# Fitting a minibinder to an OmpR/PhoB-type domain

A methionine sits in a loop of the target, just ahead of a pair of histidines and an aspartate. The target is an OmpR/PhoB-type domain-containing protein from Dictyobacter vulcani, and a 65-residue helical minibinder is modelled against this loop and the strands beside it. All structures and binding effects here are computed; none is measured.

Target sequence: MITHMPLHTARNTDFTYAGLHITMNETWQKFLFNGCTIPLTPTEYRLCVAFFQQYLSENKKPIMHHDTWIMLSYINTTKLQMRIGLASKQLLRKHISNTNGKLAPFALQIKTFEQGYILLINTPQES

Starting binder: ALEELRELFASTPEDRIDVERARELLIRYAAENYLPDTAGVIERFARSFSRRSVLRTAASVLEAN

A model of the two together, with the target as the first chain:
Amino acid sequence: MITHMPLHTARNTDFTYAGLHITMNETWQKFLFNGCTIPLTPTEYRLCVAFFQQYLSENKKPIMHHDTWIMLSYINTTKLQMRIGLASKQLLRKHISNTNGKLAPFALQIKTFEQGYILLINTPQES
Amino acid sequence: ALEELRELFASTPEDRIDVERARELLIRYAAENYLPDTAGVIERFARSFSRRSVLRTAASVLEAN
């Protein structure tokens, strides 16, 4: 007999980086940054999951400290399109732009690099 | 690569560190510790980084380990 699976089995992945506490809630497709919910569309949520899961799949902290930012993760365009289920590069750029508007208050940005995109965190820098 | 970075920084004042040695150690560290796509991006950034960025990155790697 197939038992009814609990609809409230929340899958939260929590981590902290650079003073920013991030929670990914799979059940409701939500992100929280320092406890603040970001209202993401389903595609924007999948974009964030793709980059943060890529970051979490690395066992080590990001090592690239540019003068004004730190790279958290990189995903090439084809792999990103497959992960989020999006065939149109033009639509991908649009969703990334919209996502960046929502990530900006937390100093996060998805930026084009070579044949893909990097998720970065801006660090206002003093040496 | 991590142990070699550690020795480089322990044995040499920062202003005399051979930045090209540090750069190559960072590239090897990335290849050893990150997935191939990530390691490749890190290599290309490291090859273009200034002395300041290389040494900051190396110090951060050592601090994280």

In each round, a script makes one or two swaps in the parent, the best binder so far, and the variant is compared with that parent.

## Round 1: F45L

Is F45L expected to be affinity-enhancing or affinity-reducing? Expected to be enhancing, so it becomes the parent.

On binder helix 3, F45 lies against the target's M64, W69, M71, F113 and I118. Leucine keeps M64 and F113, while binder F49 picks up W69. A smaller hydrophobic side chain may settle more easily into this patch, despite touching less of it.

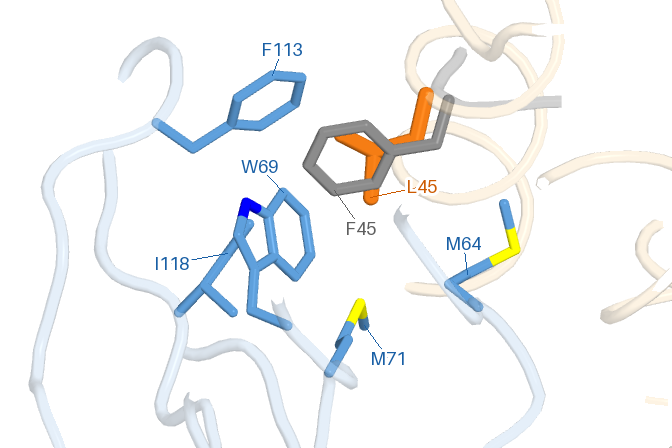
F45L by target M64, W69, M71, F113 and I118, with the old side chain gray, the new one orange and target residues blue. Only one of the repeated predictions is pictured each time, with dashes for its possible hydrogen bonds; the text follows the consensus of the predictions, so the two can differ.

## Round 2: L45F+S53I

What's L45F+S53I likely to do to binding? Likely diminish it greatly, and the parent stays.

No reliable complex emerges. The pair undoes the previous gain and removes a hydroxyl from binder helix 4, where S53 hydrogen-bonds to target D67. Either change could contribute.

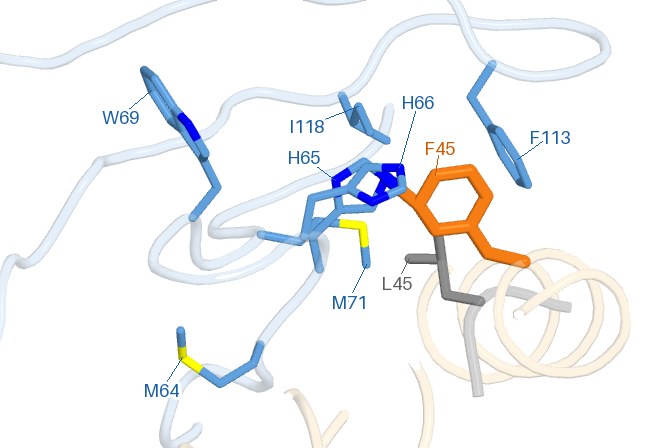
L45F beside target M64, W69, M71, F113 and I118.

## Round 3: V41A

Does the V41A variant hold on to the target more tightly? Seemingly yes, by prediction, and it is carried forward.

V41, on binder helix 3, touches the target's M71, Y74 and F113. Alanine gives up M71 but keeps the aromatic partners. Less bulk may let the helix sit more comfortably against their rings.

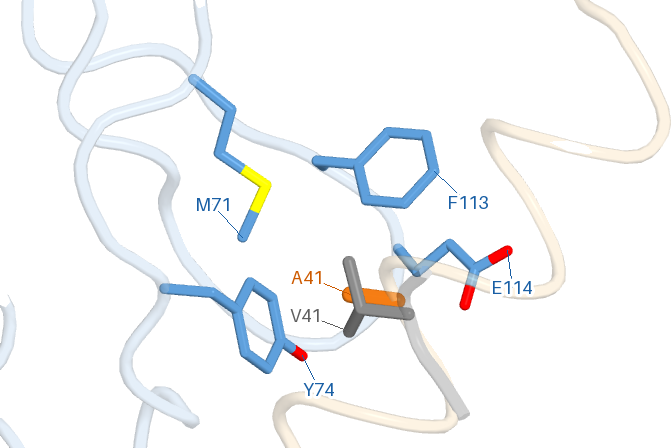
V41A near target M71, Y74 and F113.

## Round 4: D37E+S60Q

Is D37E+S60Q expected to raise or lower affinity? Expected to lower it sharply, so the pair is dropped.

In the parent, binder D37 rests on target Y74 and forms a salt bridge with K79, while binder S60 hydrogen-bonds to target H65. Both replacements are longer and might overshoot these partners, but the variant's placement is too uncertain to tell.

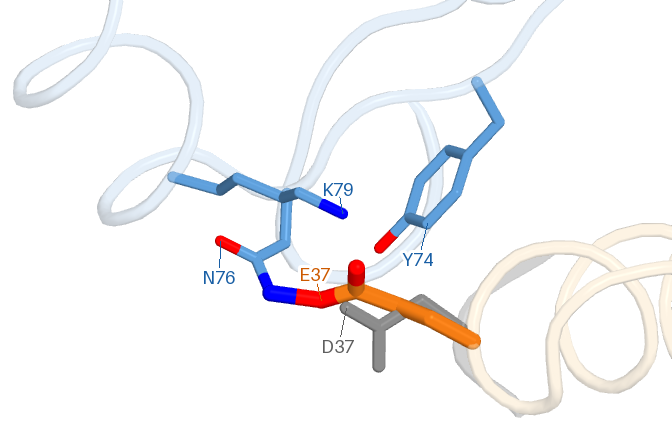
D37E with target Y74, N76 and K79.

## Round 5: Y34F+I42M

What's Y34F+I42M likely to do to binding? Likely enhance it greatly, making this the new parent.

In the binder loop before helix 3, Y34 touches only target E58, whereas phenylalanine also lies along K60, K61 and P62. On helix 3, M42 keeps isoleucine's contact with target M64 and adds P62. Binder T38 also reaches P62, and binder N33 and N65 engage target K60. Nonpolar packing around the proline plausibly helps, though the swaps share the credit.

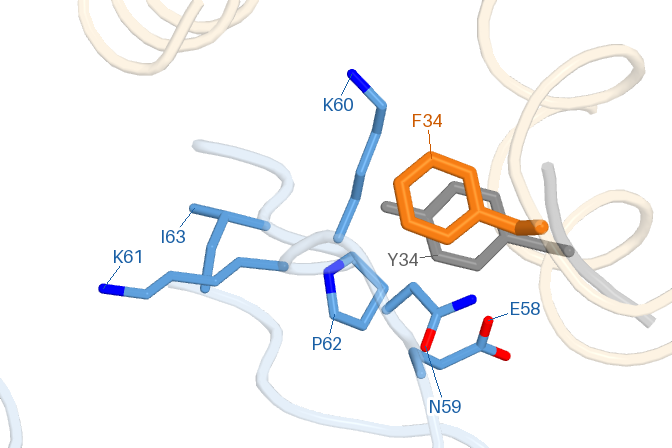
Y34F along the target loop from E58 to I63.

## Round 6: N33L+R44S

Does the N33L+R44S variant grip more tightly? Seemingly not; its predicted hold is far weaker, and the parent stands.

Binder N33 leans on target K60. Binder R44 lies against target F113 and E114, pairing with the latter's charge. Serine can supply neither that reach nor that charge, but without a dependable model the loss cannot be assigned to one swap.

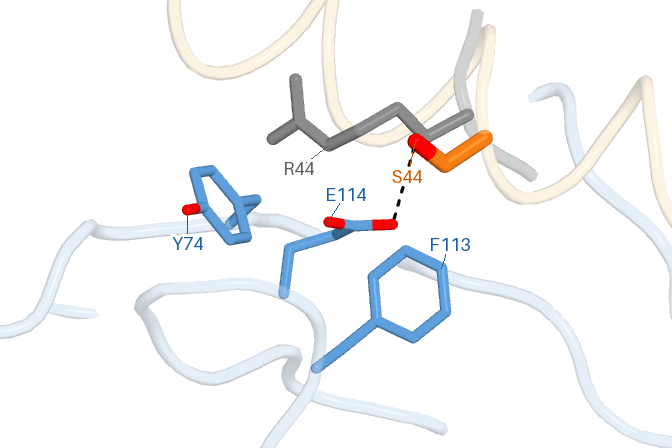
R44S near target Y74, F113 and E114.

## Round 7: Y29V

Is Y29V expected to strengthen or weaken binding? Expected to weaken it severely, so tyrosine stays.

Y29, on binder helix 2, only grazes target K60. Valine makes no consistent contact, and binder N65 now rests on that lysine. These shifts hardly explain the loss. Tyrosine may support the binder's own fold.

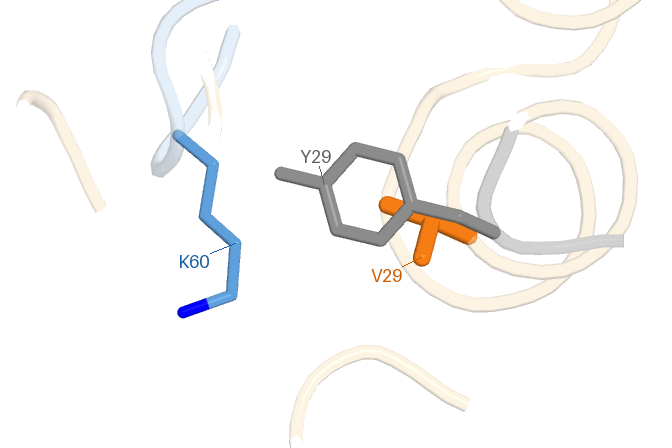
Y29V beside target K60.

## Round 8: F34L

What's F34L likely to do to binding? Likely diminish it greatly, and the swap is discarded.

Leucine in this binder loop keeps the target's E58, K60 and P62 but loses K61. Hydrophobicity alone seems insufficient: a flat ring may cover this stretch better than a branched chain.

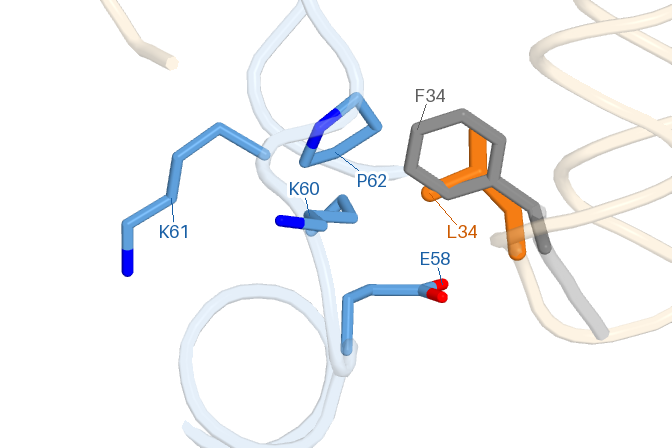
F34L against target E58, K60, K61 and P62.

## Round 9: S53Y

Does the S53Y variant hold on more tightly? Seemingly not; its computed grip loosens drastically, and serine stays.

Binder S53 nestles against target H66 and hydrogen-bonds to both the backbone and side chain of D67. Tyrosine yields no trustworthy complex. Its hydroxyl sits at the end of a bulky ring, probably too far out to serve the same role.

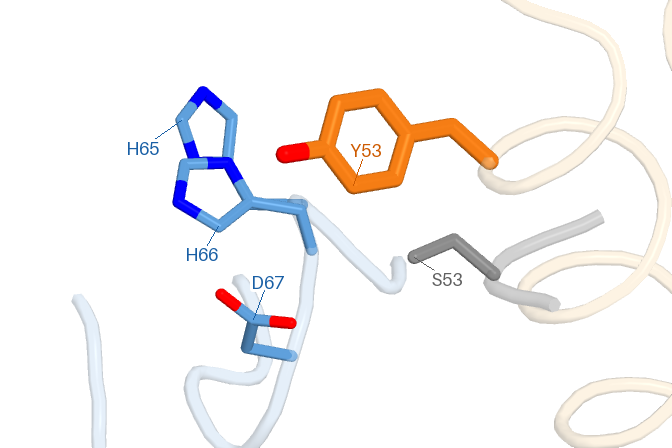
S53Y by target H65, H66 and D67.

## Round 10: L35E+F49Y

Is L35E+F49Y expected to enhance or reduce affinity? Expected to reduce it greatly, leaving the parent in place.

Both binder positions lie in loops. E35 loses leucine's backbone hydrogen bond to target E58 and brings a like charge close to it. Y49 keeps target M64 and H65 and bonds to the H65 backbone, but loses H66. Binder L45 also slips off target W69 and I118, and binder S53 loses the target D67 backbone. Either swap could cause this disruption.

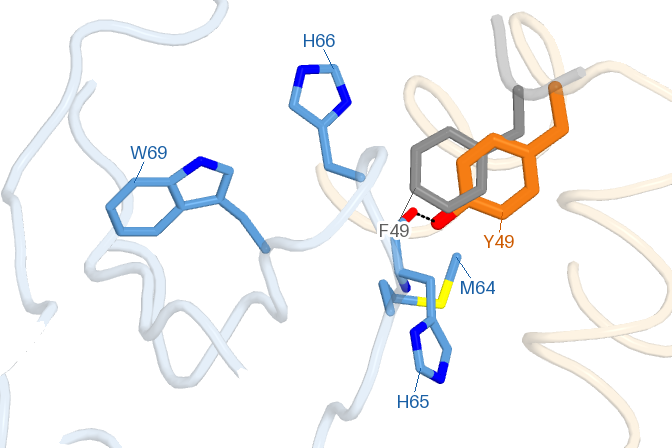
F49Y among target M64, H65, H66 and W69.

## Round 11: S53I

What's S53I likely to do to binding? Likely diminish it greatly, so it is not kept.

Isoleucine touches target H66 and D67 but loses serine's hydrogen bonds. Binder F49 leaves target H65, although binder M42 gains target M71. Together with S53Y, this suggests a need for a small polar side chain, and S53I alone could account for round 2.

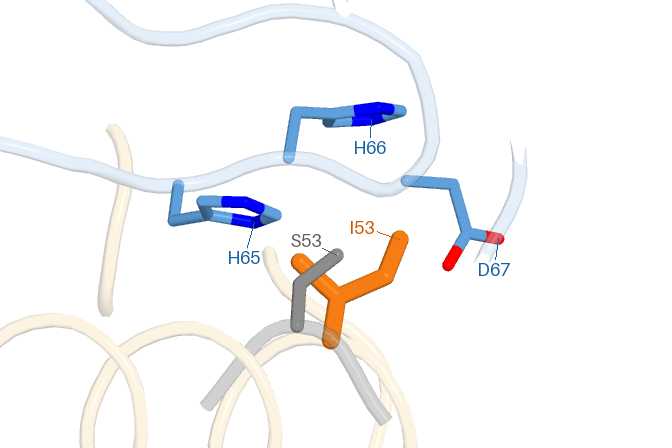
S53I next to target H65, H66 and D67.

## Round 12: F34R+T57L

Does the F34R+T57L variant bind more tightly? Seemingly not; predicted binding falls steeply, and the parent remains.

The variant has no convincing placement. Arginine replaces the binder's ring with a positive charge near target K60 and K61. On binder helix 4, T57 touches target M64 and hydrogen-bonds to the H65 backbone, which leucine's side chain cannot do. Both changes may hurt.

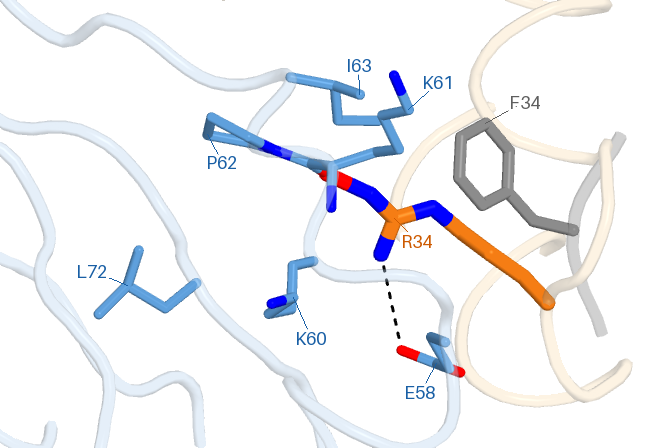
F34R near target E58, K60, K61 and P62.

## Round 13: F34D+F49I

Is F34D+F49I expected to raise or lower affinity? Expected to lower it sharply, and neither swap is retained.

The binder loses the ring along target E58 to P62 and the ring against target M64, H65 and H66. No credible complex results. Short, charged aspartate and branched isoleucine probably cover these surfaces poorly, though their effects cannot be separated.

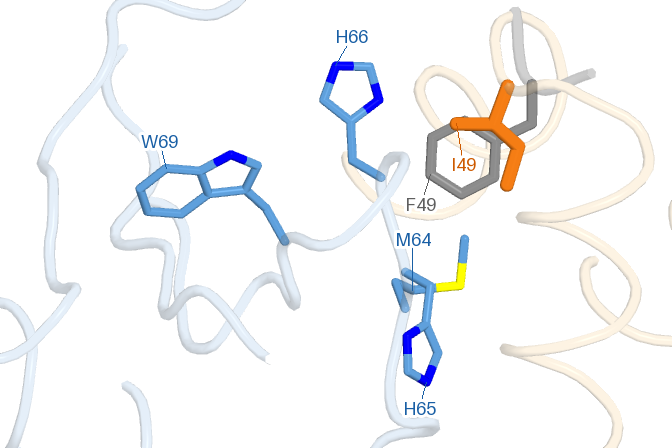
F49I with target M64, H65, H66 and W69.

## Round 14: R52S+S60D

What's R52S+S60D likely to do to binding? Likely diminish it, so the parent is unchanged.

On binder helix 4, R52 brushes target D67, Q125 and E126, whereas S52 hydrogen-bonds to D67. Binder D60 keeps serine's bond to target H65. These contacts do not explain the decline, though a more negative helix may suit the nearby target acids less well.

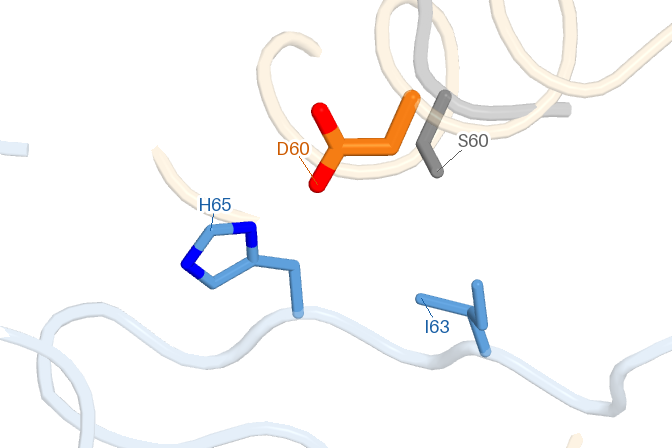
S60D beside target I63 and H65.

## Round 15: Y29D+F34W

Does the Y29D+F34W variant hold on more tightly? Seemingly not; its modelled grip is much looser, and it is set aside.

Binder D29 has no lasting target contact. W34 keeps target K60 and P62 but trades E58 and K61 for M64. Binder M42 loses target P62 and binder L45 loses target W69 and I118, despite new contacts from binder F49 and S60. The larger ring may displace its neighbours, but losing Y29 is already costly in round 7.

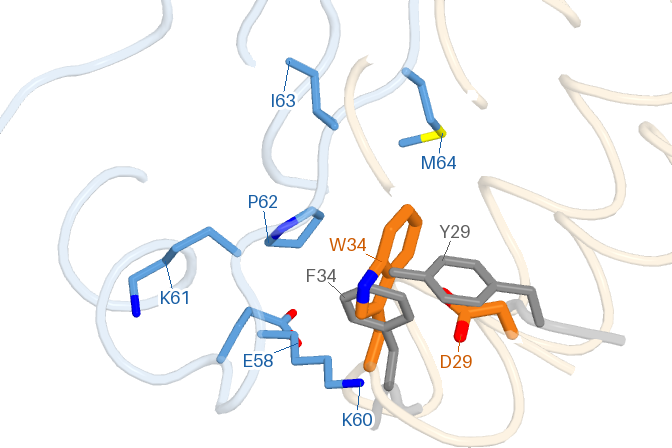
F34W and Y29D near target E58, K60, K61, P62 and M64.

## Round 16: F49W

Is F49W expected to strengthen or weaken binding? Expected to weaken it severely, so phenylalanine stays.

Binder F49 fits against target M64, H65 and H66, while the tryptophan variant cannot be placed reliably. The site may depend on the ring's exact size and shape.

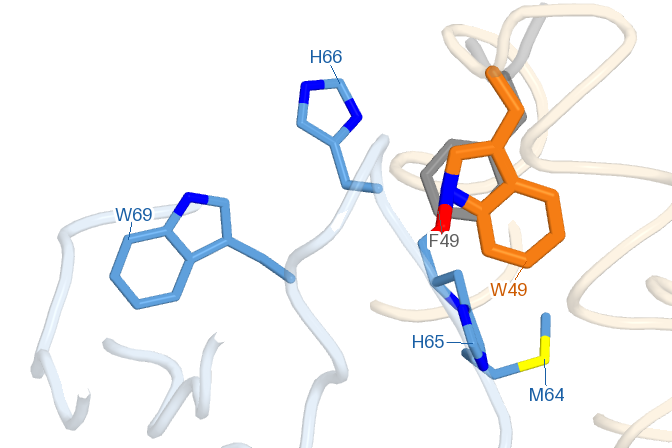
F49W by target M64, H65, H66 and W69.

## Round 17: F34Y+F49M

What's F34Y+F49M likely to do to binding? Likely diminish it greatly, and the parent holds.

Binder Y34 touches target E58 and I63 and hydrogen-bonds to the K61 backbone, but leaves K60 and P62. Binder M49 keeps only target M64. Binder T38 and M42 also lose target P62, with M42 shifting to I63 and M71. The new bond apparently cannot repay the lost packing, whichever swap is responsible.

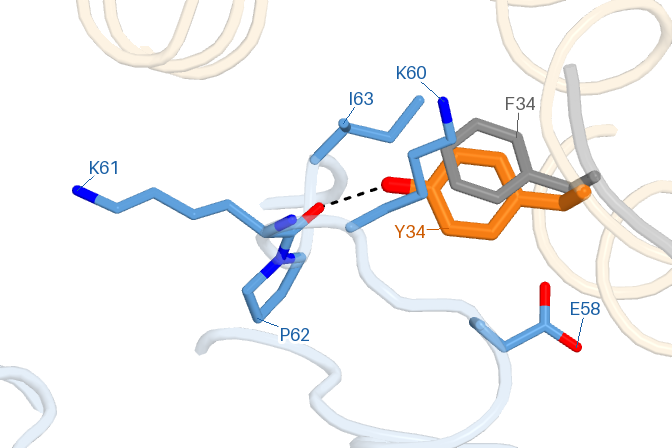
F34Y alongside target E58, K60, K61, P62 and I63.

## Round 18: T38K

Does the T38K variant grip more tightly? Seemingly not; its predicted hold weakens greatly, and threonine stays.

On binder helix 3, T38 hydrogen-bonds to target E58 and touches P62. Lysine forms a salt bridge with E58, touches M71 and bonds to the target's L72 backbone. However, binder residues 34, 38 and 42 all lose target P62, and binder N33 loses target K60. The long side chain seems to gain its partners at the expense of the surrounding fit.

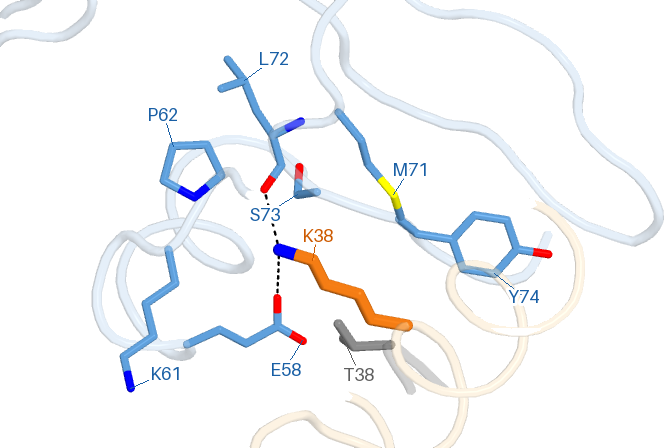
T38K among target E58, P62, M71 and L72.

## Round 19: L35E+N65D

Is L35E+N65D expected to be affinity-enhancing or affinity-reducing? Expected to be enhancing, and it becomes the parent.

Binder E35 gives up leucine's contacts with target E58 and sits near its like charge, but gains a hydrogen bond to target Q54 and a salt bridge with K79. Binder T38 loses E58 too. At the binder's end, D65 only skims target K60, which asparagine hydrogen-bonds. The new E35 partners may outweigh these losses. That casts suspicion on F49Y in round 10, though L35E is never tested alone.

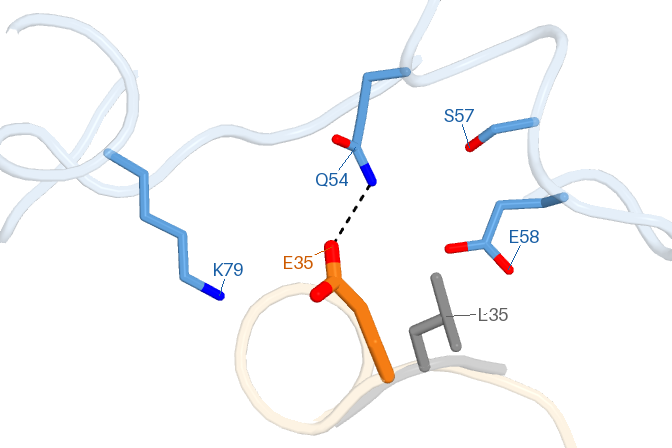
L35E with target Q54, E58 and K79.

## The resulting binder

The best design carries Y34F+L35E+V41A+I42M+F45L+N65D. It is predicted to bind far better than the starting binder, with a confidently modelled interface.

Final sequence: ALEELRELFASTPEDRIDVERARELLIRYAAENFEPDTAGAMERLARSFSRRSVLRTAASVLEAD

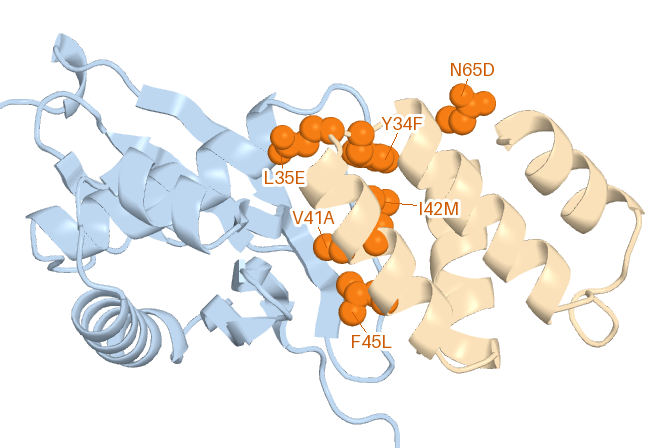
The final complex, with the target pale blue, the binder pale orange and side chains that differ from the start as orange spheres.

## What this target wants

The predictions favor modest nonpolar side chains on binder helix 3: alanine at 41 against target Y74 and F113, and leucine at 45 against target M64, W69, F113 and I118. They also favor binder F34 and M42 together, with T38, around target P62, and binder F49 against target M64, H65 and H66.

Small polar side chains on binder helix 4 line the target's H65 to D67 stretch. S53 has the clearest support, with T57 and S60 adding hydrogen bonds. Binder E35 and D37 pair with target K79, and binder R44 lies on target F113 and E114, although none of these is tested alone. Binder Y29 is worth keeping despite its light contact.

The predictions argue against replacing either phenylalanine, putting bulk at binder position 53 or lysine at 38, and accepting a new hydrogen bond or salt bridge that costs the packing around target P62.